A phenylalanine near the start of a helical stretch is the landmark of this site, the only aromatic side chain in a patch rich in leucine, isoleucine and proline. The target is a bacterial putative zinc ribbon domain-containing protein, and the binder is a nanobody. Every structure and binding outcome here is a prediction, with no affinity measurement behind it.

Target sequence: MLLFAVLSIVAMEYNSCQSCGIPFDRAAGKGTNADGTANNMYCSYCFTNGAFVQPDWTAEDMRQYANKKLQQKGIPSFLADMLTSGIPKLERWNPKSQD

Starting nanobody: QVQLQESGGGLVQAGGSLRLSCAASGNLINLVATGWYRQAPGKERELVASISTGGITEYADSVKGRFTISRDNAKNTVYLQMNSLKPEDTAVYYCAAYFISSDVEYYTIAHFRTYWGQGTQVTVSS

The two are predicted to dock like this:
Amino acid sequence: MLLFAVLSIVAMEYNSCQSCGIPFDRAAGKGTNADGTANNMYCSYCFTNGAFVQPDWTAEDMRQYANKKLQQKGIPSFLADMLTSGIPKLERWNPKSQD
Amino acid sequence: QVQLQESGGGLVQAGGSLRLSCAASGNLINLVATGWYRQAPGKERELVASISTGGITEYADSVKGRFTISRDNAKNTVYLQMNSLKPEDTAVYYCAAYFISSDVEYYTIAHFRTYWGQGTQVTVSS
């Protein structure tokens, strides 16, 4: 029953990194947990060895960084603004941190 | 199903002008912007100019004052007027159309799709 109860914990399946928003099929891949297994919430640019690469960043820090990277890739600035507007809503920044 | 038809490229002397057209057809409901890009041999593709469906424009510093992007919403066509052309403007010019999903509460990169034209050559001789 204990093993069954642990297996019944719902694993969230995400198609994109819940830190930066990049899709897993277009990123370097999933990040790693402390035990070396793949992390299903965060990409390898954001999460390594069980920890965030940018542990002190706010959602706005991530938003500004992602915005700059999109524009460096040639995305128009207004569109980069739109595409990063959802970063504060991602699980890293919004789930239980909202007061 | 989106199709982009580019036209207007060619050979022109320095100081001359060309007008590129990008006609879009198909399902355009979630179209939000169109951009002109260029790629010269040995260089990365760069944004030249963009226009949103709401009329917000943006230009690369290298073309400001010489190039004008505009949109004819009735024809679903975006134009790039290129004046005072220089040899360094020589490149393949591509149009790109940007679409965003309408069924989400917030936008990230995951909700974004780009369609590209096949490109049109612009060659500016000295």

Numbering runs sequentially along each chain, without an antibody scheme. The landmark is the target's F78, which lies against the binder's A33 and S52. Binder E58 hydrogen-bonds to target S77, framework Y37 does the same with the backbone of G74, and CDR3 covers a hydrophobic surface including L79, M82 and L83. Each step edits the baseline, meaning the best design so far. Edited positions are always the binder's, and the residues they contact are the target's.

## Step 1

Under S to W at position 50 and S to D at 52 in CDR2, plus Y to Q at 98 in CDR3, predicted binding is worse. W50 adds F78 to its P76 contact, but D52 lets go of F78. Y98 covers I75, P76 and L79, whereas Q98 reaches only L79. A polar amide may be a poor substitute for a ring on this greasy surface.

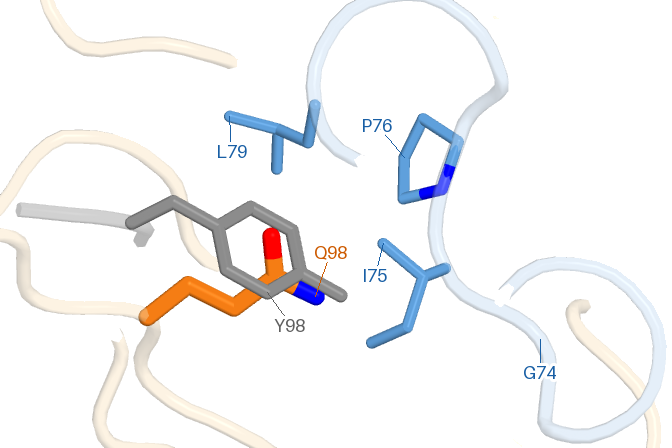
Y to Q at position 98 near target I75, P76 and L79, with the old side chain gray, the new one orange and target residues blue. Dashes in these pictures mark polar contacts in a single prediction; the text follows the consensus of the predictions, so the two can differ.

## Step 2

For E to D at position 58 in CDR2 with Y to F at 98, the computed call is neutral, so the baseline stays. The shorter D58 loses P76 and the hydrogen bonds to S77, which it now only grazes. F98 keeps P76 and L79 but drops I75. Either these losses matter little here or the edits offset each other.

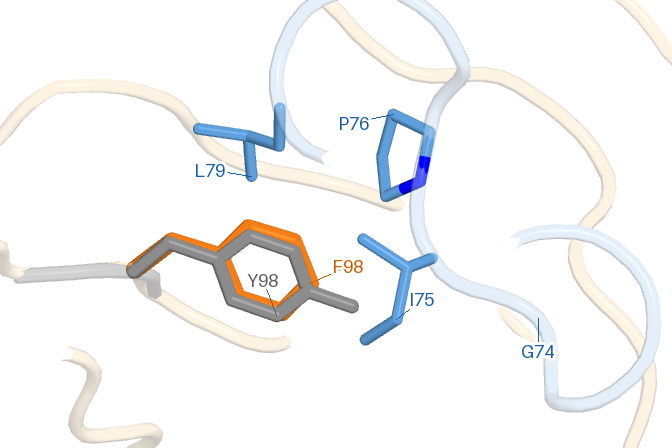
Y to F at position 98, with target G74, I75, P76 and L79.

## Step 3

Y to F at position 98 with F to Y at 112, both in CDR3, produces tighter predicted binding, and both edits carry forward. F98 again rests on P76 and L79, while Y112 keeps L83 and trades L79 for I75. The rings seem to divide the hydrophobic patch more comfortably. Compared with step 2, the gain could come from Y112, from keeping E58, or from both.

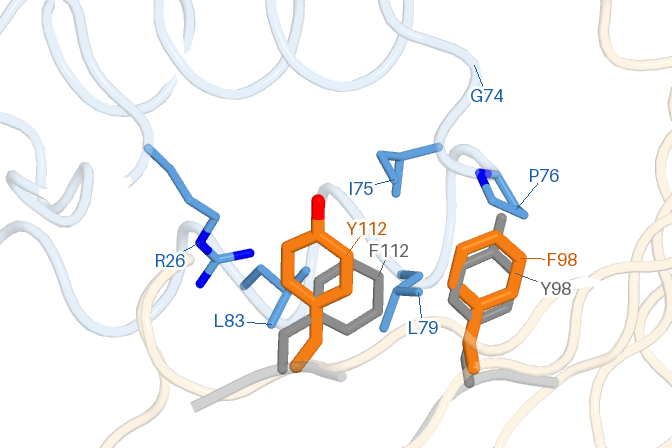
Y to F at position 98 and F to Y at 112, with target I75, P76, L79 and L83.

## Step 4

With F to Y at position 98, Y to P at 106 and I to V at 109, all in CDR3, predicted affinity comes out behind the baseline. Y98 regains I75, but P106 gives up G86 and K89. V109 moves toward G86 and L90, losing I22, P23, L70 and the backbone hydrogen bonds to R26 and L83. The pose shifts and Y107 loses its bond to G86, suggesting a loosened loop.

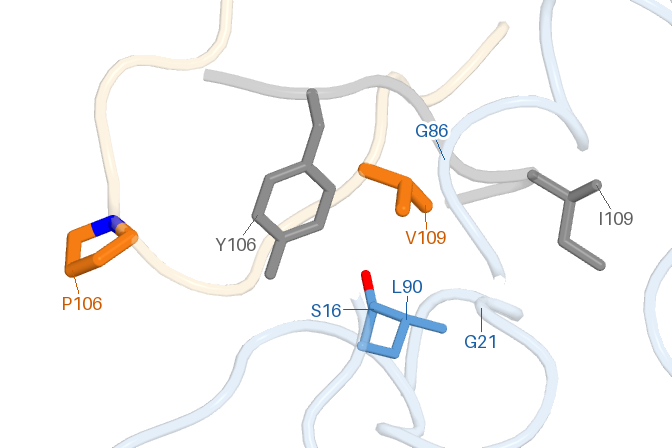
I to V at position 109 and Y to P at 106 near target G21, G86 and L90, with the old binder laid onto the new pose.

## Step 5

After I to A at position 100, T to D at 108 and Y to N at 112, all in CDR3, the modelled grip is far looser. No reliable complex emerges, so there are no new contacts to read. The original residues cover M82, G86, I75 and L83, and making them smaller or more polar together probably removes too much hydrophobic contact.

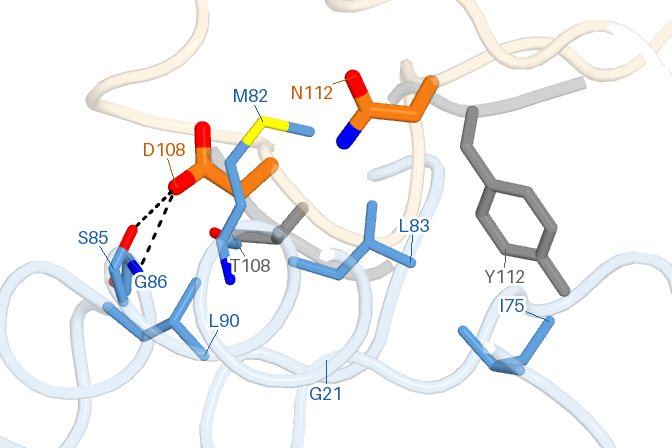
T to D at position 108 and Y to N at 112, with target I75, L83 and G86.

## Step 6

Under E to L at position 58, F to N at 98 and A to M at 110 in CDR3, predicted binding is far worse. The nanobody adopts a different pose. L58 meets F78 but has no polar side chain to bond with S77, and N98 retains only L79. M110 reaches L70 and K73, apparently too little to compensate.

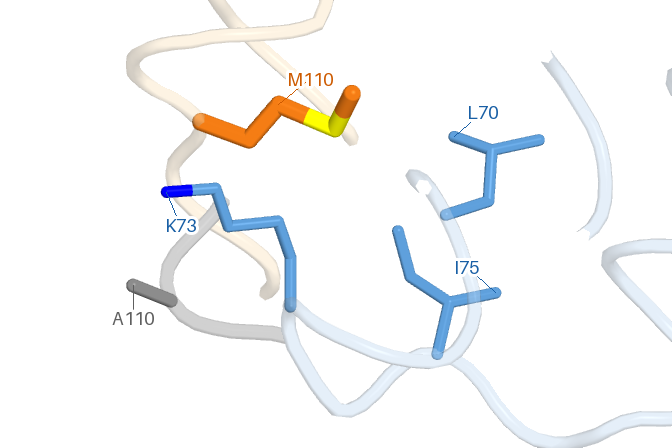
A to M at position 110 near target L70, K73 and I75, with the old binder laid onto the new pose.

## Step 7

For I to S at position 29 in CDR1, with E to K at 105 and Y to P at 107 in CDR3, the computed call is favorable, and all three join the baseline. Positions 29 and 105 stay clear of the target before and after. P107 loses the tyrosine's M82 contact but keeps the backbone hydrogen bond to G86, and I100 gains L79 and L83. Proline may stiffen the loop in a useful shape, though its share of the gain is not isolated.

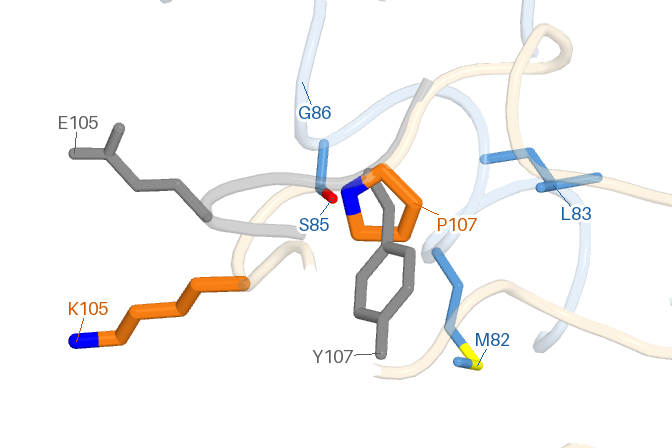
Y to P at position 107 and E to K at 105, with target M82, L83, S85 and G86.

## Step 8

E to L at position 58 with I to N at 100 produces far weaker predicted binding. L58 touches P76, S77 and F78 but forfeits the S77 hydrogen bonds. N100 leaves L79, M82 and L83 altogether, and Y112 loses I75 and a backbone bond to R26. Each edit plausibly mismatches its spot: hydrocarbon beside a hydroxyl, and an amide facing hydrophobic side chains.

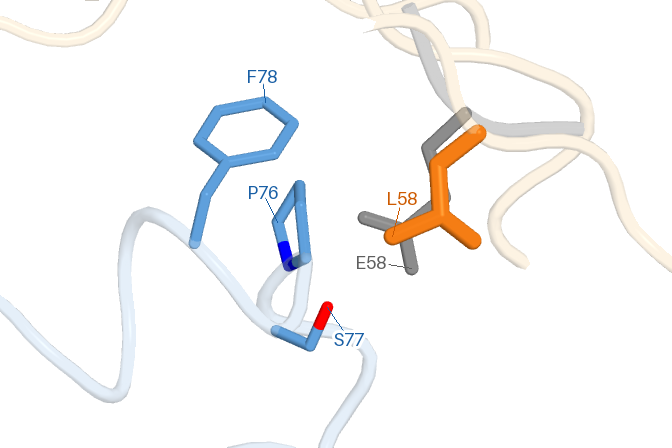
E to L at position 58, with target P76, S77 and F78.

## Step 9

With P to F at position 107 and T to M at 108, predicted affinity falls behind the baseline. F107 finds S16 and L90 but loses the G86 hydrogen bond, while M108 leaves G86 and only brushes L83 and S85. Neighboring I109 loses I22 and its R26 bond. Glycine lets a loop approach closely, and the added bulk may spoil that fit.

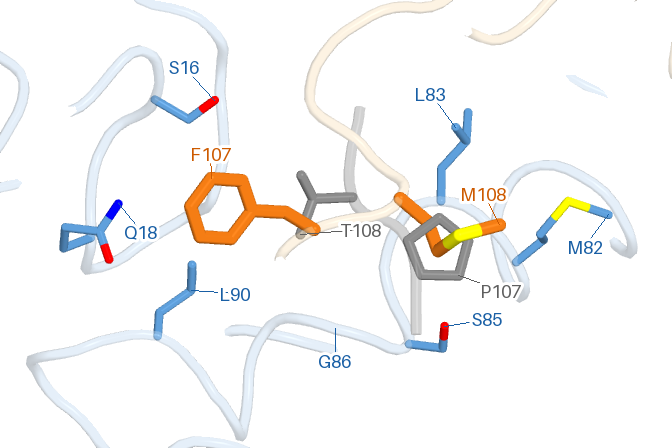
T to M at position 108 and P to F at 107, with target S16, L83, G86 and L90.

## Step 10

After Y to S at position 106, P to F at 107 and I to R at 109, the modelled grip is looser. S106 no longer reaches S85 or K89, and F107 trades the G86 bond for contact with M82. R109 turns toward N15 and S16, abandoning I22, L70 and the bonds to R26 and L83. Its charge is probably unwelcome in a hydrophobic spot beside another arginine.

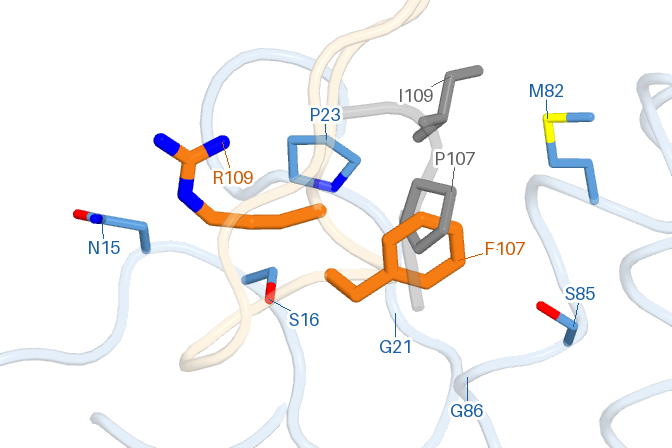
I to R at position 109 and P to F at 107 near target N15, S16 and M82, with the old binder laid onto the new pose.

## Step 11

Under E to K at position 58 and Y to V at 106, predicted binding is far worse, and the nanobody finds no convincing placement. Lysine cannot accept hydrogen bonds from S77 as glutamate can, and valine offers much less surface to S85 and K89. Either could contribute.

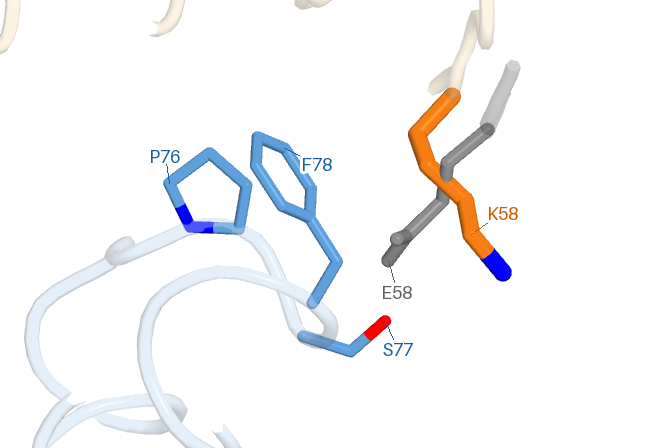
E to K at position 58, with target P76, S77 and F78.

## Step 12

For F to Y at position 98, T to N at 108 and I to D at 109, the computed call is unfavorable. Y98 recovers I75, and D109 forms a salt bridge with R26. However, D109 loses I22, L70 and the L83 backbone bond, N108 drifts off G86, and P107 loses its bond there. The ion pair seems not to repay the lost packing.

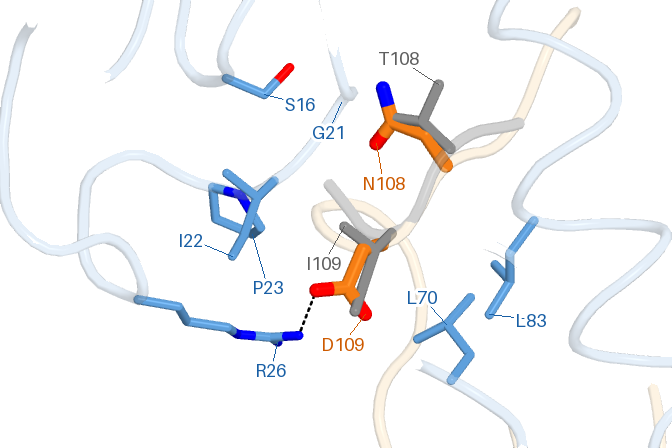
I to D at position 109 and T to N at 108, with target I22, P23, R26 and L70.

## Step 13

P to H at position 107 with A to W at 110 produces weaker predicted binding. Where alanine touches just P23, W110 also spreads over I22, L70 and K73 and bonds to R26 through its backbone. But H107 only skims G86, T108 leaves it, and I109 loses I22. The large ring may win its contacts by displacing the rest of the loop.

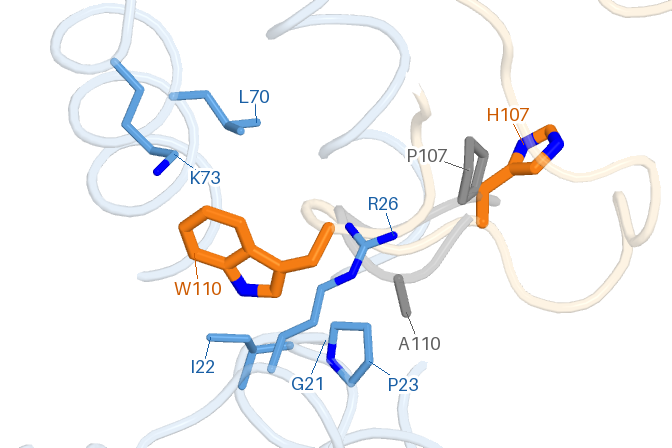
A to W at position 110 and P to H at 107 near target I22, P23, L70 and K73, with the old binder laid onto the new pose.

## Step 14

With S to D at position 52 and Y to W at 106, predicted affinity trails the baseline. Both positions keep their partners, F78 for one and S85 and K89 for the other, although Y112 loses its R26 bond. The contacts explain little here. A carboxylate beside F78 is one suspect, since D52 also appears in step 1.

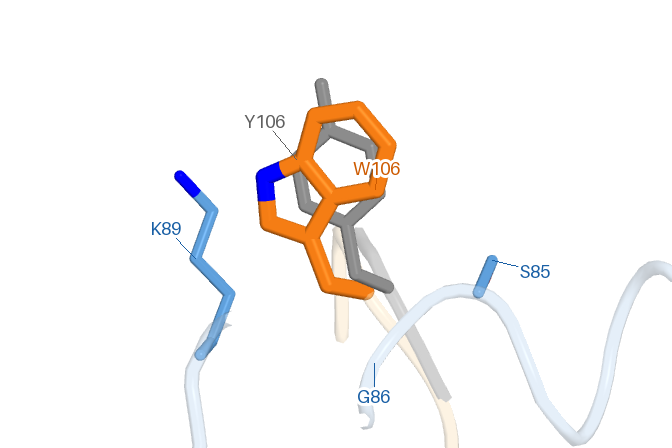
Y to W at position 106, with target S85, G86 and K89.

## Step 15

After F to L at position 98, P to L at 107 and Y to F at 112, the modelled grip is far looser, with no dependable pose. All three replacements are hydrophobic, so greasiness alone appears insufficient. The starting design accommodates F112, which casts more suspicion on losing the ring over P76 and L79 or the proline beside G86.

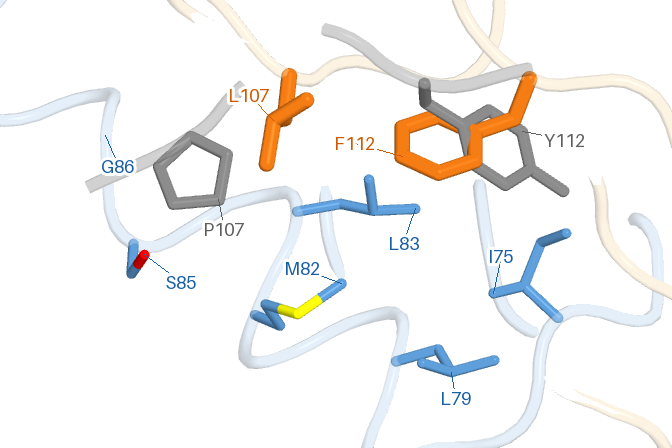
Y to F at position 112 and P to L at 107, with target I75, L79, L83 and G86.

## Step 16

Under A to Q at position 33 in CDR1, E to D at 58 and Y to R at 106, predicted binding is far worse, and the docking is too uncertain to read. Glutamine may crowd F78, and arginine would bring positive charge near K89. D58 is tolerated alongside F98 in step 2, so it seems unlikely to be the whole cause.

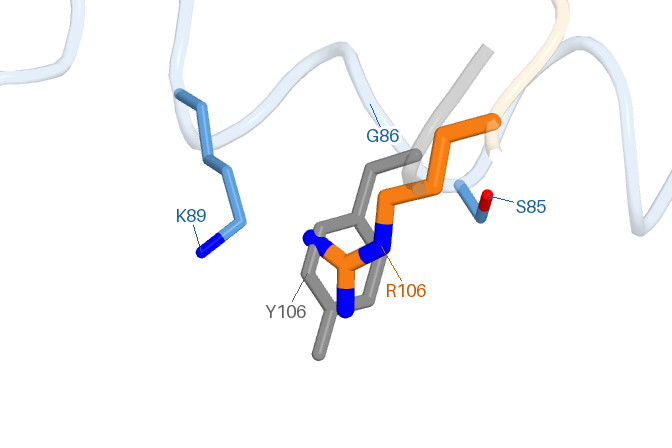
Y to R at position 106, with target S85, G86 and K89.

## Step 17

For P to A at position 107 with I to F at 109, the computed call is unfavorable. A107 touches M82 and L83, and F109 keeps I22 and L70 while adding G21, A66 and T84. Yet the backbone bonds to G86, R26 and L83 disappear from these positions, suggesting that the loop's alignment matters more than extra hydrophobic contact.

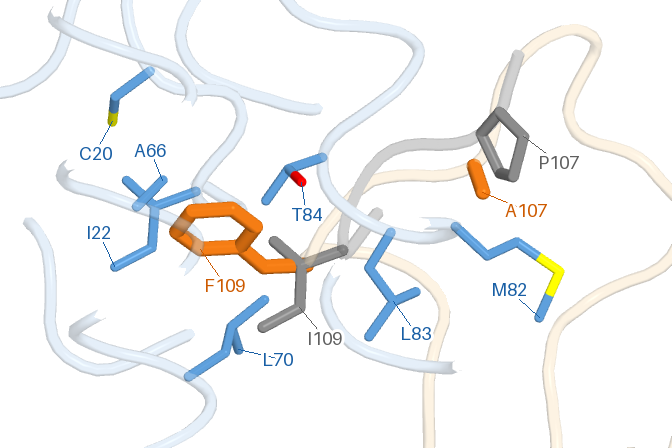
I to F at position 109 and P to A at 107, with target I22, A66, L70 and L83.

## Step 18

V to Y at position 32 in CDR1, E to W at 58 and A to Q at 110 produce weaker predicted binding. Y32 settles against F78, L79 and M82, where valine makes only glancing contact, and Q110 trades P23 for a hydrogen bond to S16. W58 lies against P76 and F78 but loses S77, which may outweigh those gains.

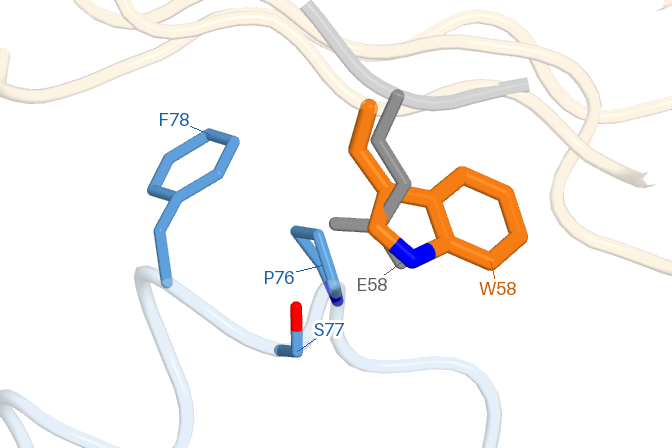
E to W at position 58, with target P76, S77 and F78.

## Step 19

With I to V at position 100 and T to D at 114, both in CDR3, predicted affinity comes out ahead, and both edits are kept. V100 stays on M82 and L83 while releasing L79, and position 114 makes no lasting contact before or after. The contacts don't explain the gain. Valine may fit more easily, or the new charge may act indirectly.

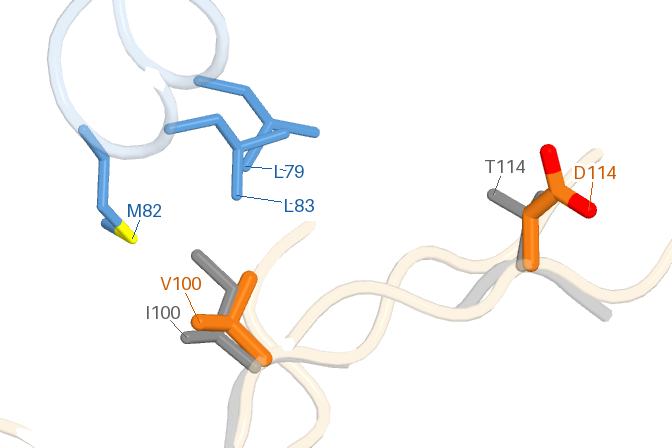
I to V at position 100 and T to D at 114, with target L79, M82 and L83.

## What this target wants

The best design combines the edits of steps 3, 7 and 19. It is predicted to bind far better than the start, with a confidently modelled interface.

Final nanobody: QVQLQESGGGLVQAGGSLRLSCAASGNLSNLVATGWYRQAPGKERELVASISTGGITEYADSVKGRFTISRDNAKNTVYLQMNSLKPEDTAVYYCAAFFVSSDVKYPTIAHYRDYWGQGTQVTVSS

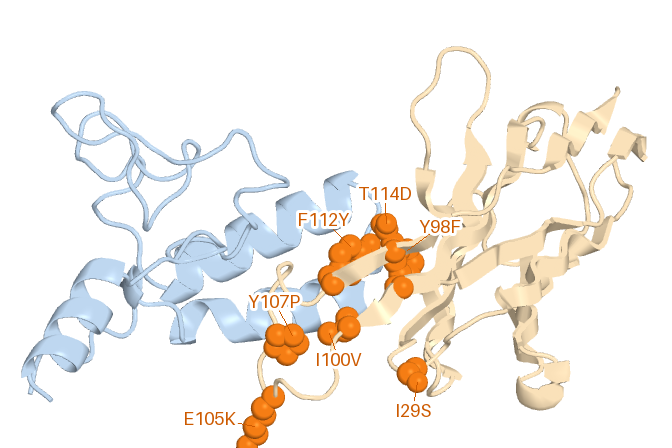
The whole final complex, target pale blue and binder pale orange, with side chains that differ from the start as orange spheres.

Because edits come in groups, single-position preferences remain inferences. The predictions favor hydrophobic cover for the target's I75, P76, L79, M82 and L83, supplied by aromatic F98 and Y112 and a compact aliphatic residue such as V100. Beside target F78 they favor small, uncharged A33 and S52. At binder position 58 they favor glutamate, long enough to hydrogen-bond with S77, while framework Y37 holds the backbone of G74.

The middle of CDR3 seems to depend on shape: Y106 along S85 and K89, P107 and T108 close to G86, and I109 against I22, with backbone bonds to G86, L83 and R26. The predictions argue against polar residues at 98 and 100, charge at 109, a hydrophobic or positive residue at 58, and extra bulk at 108 to 110 that gains contacts while pulling the loop out of place.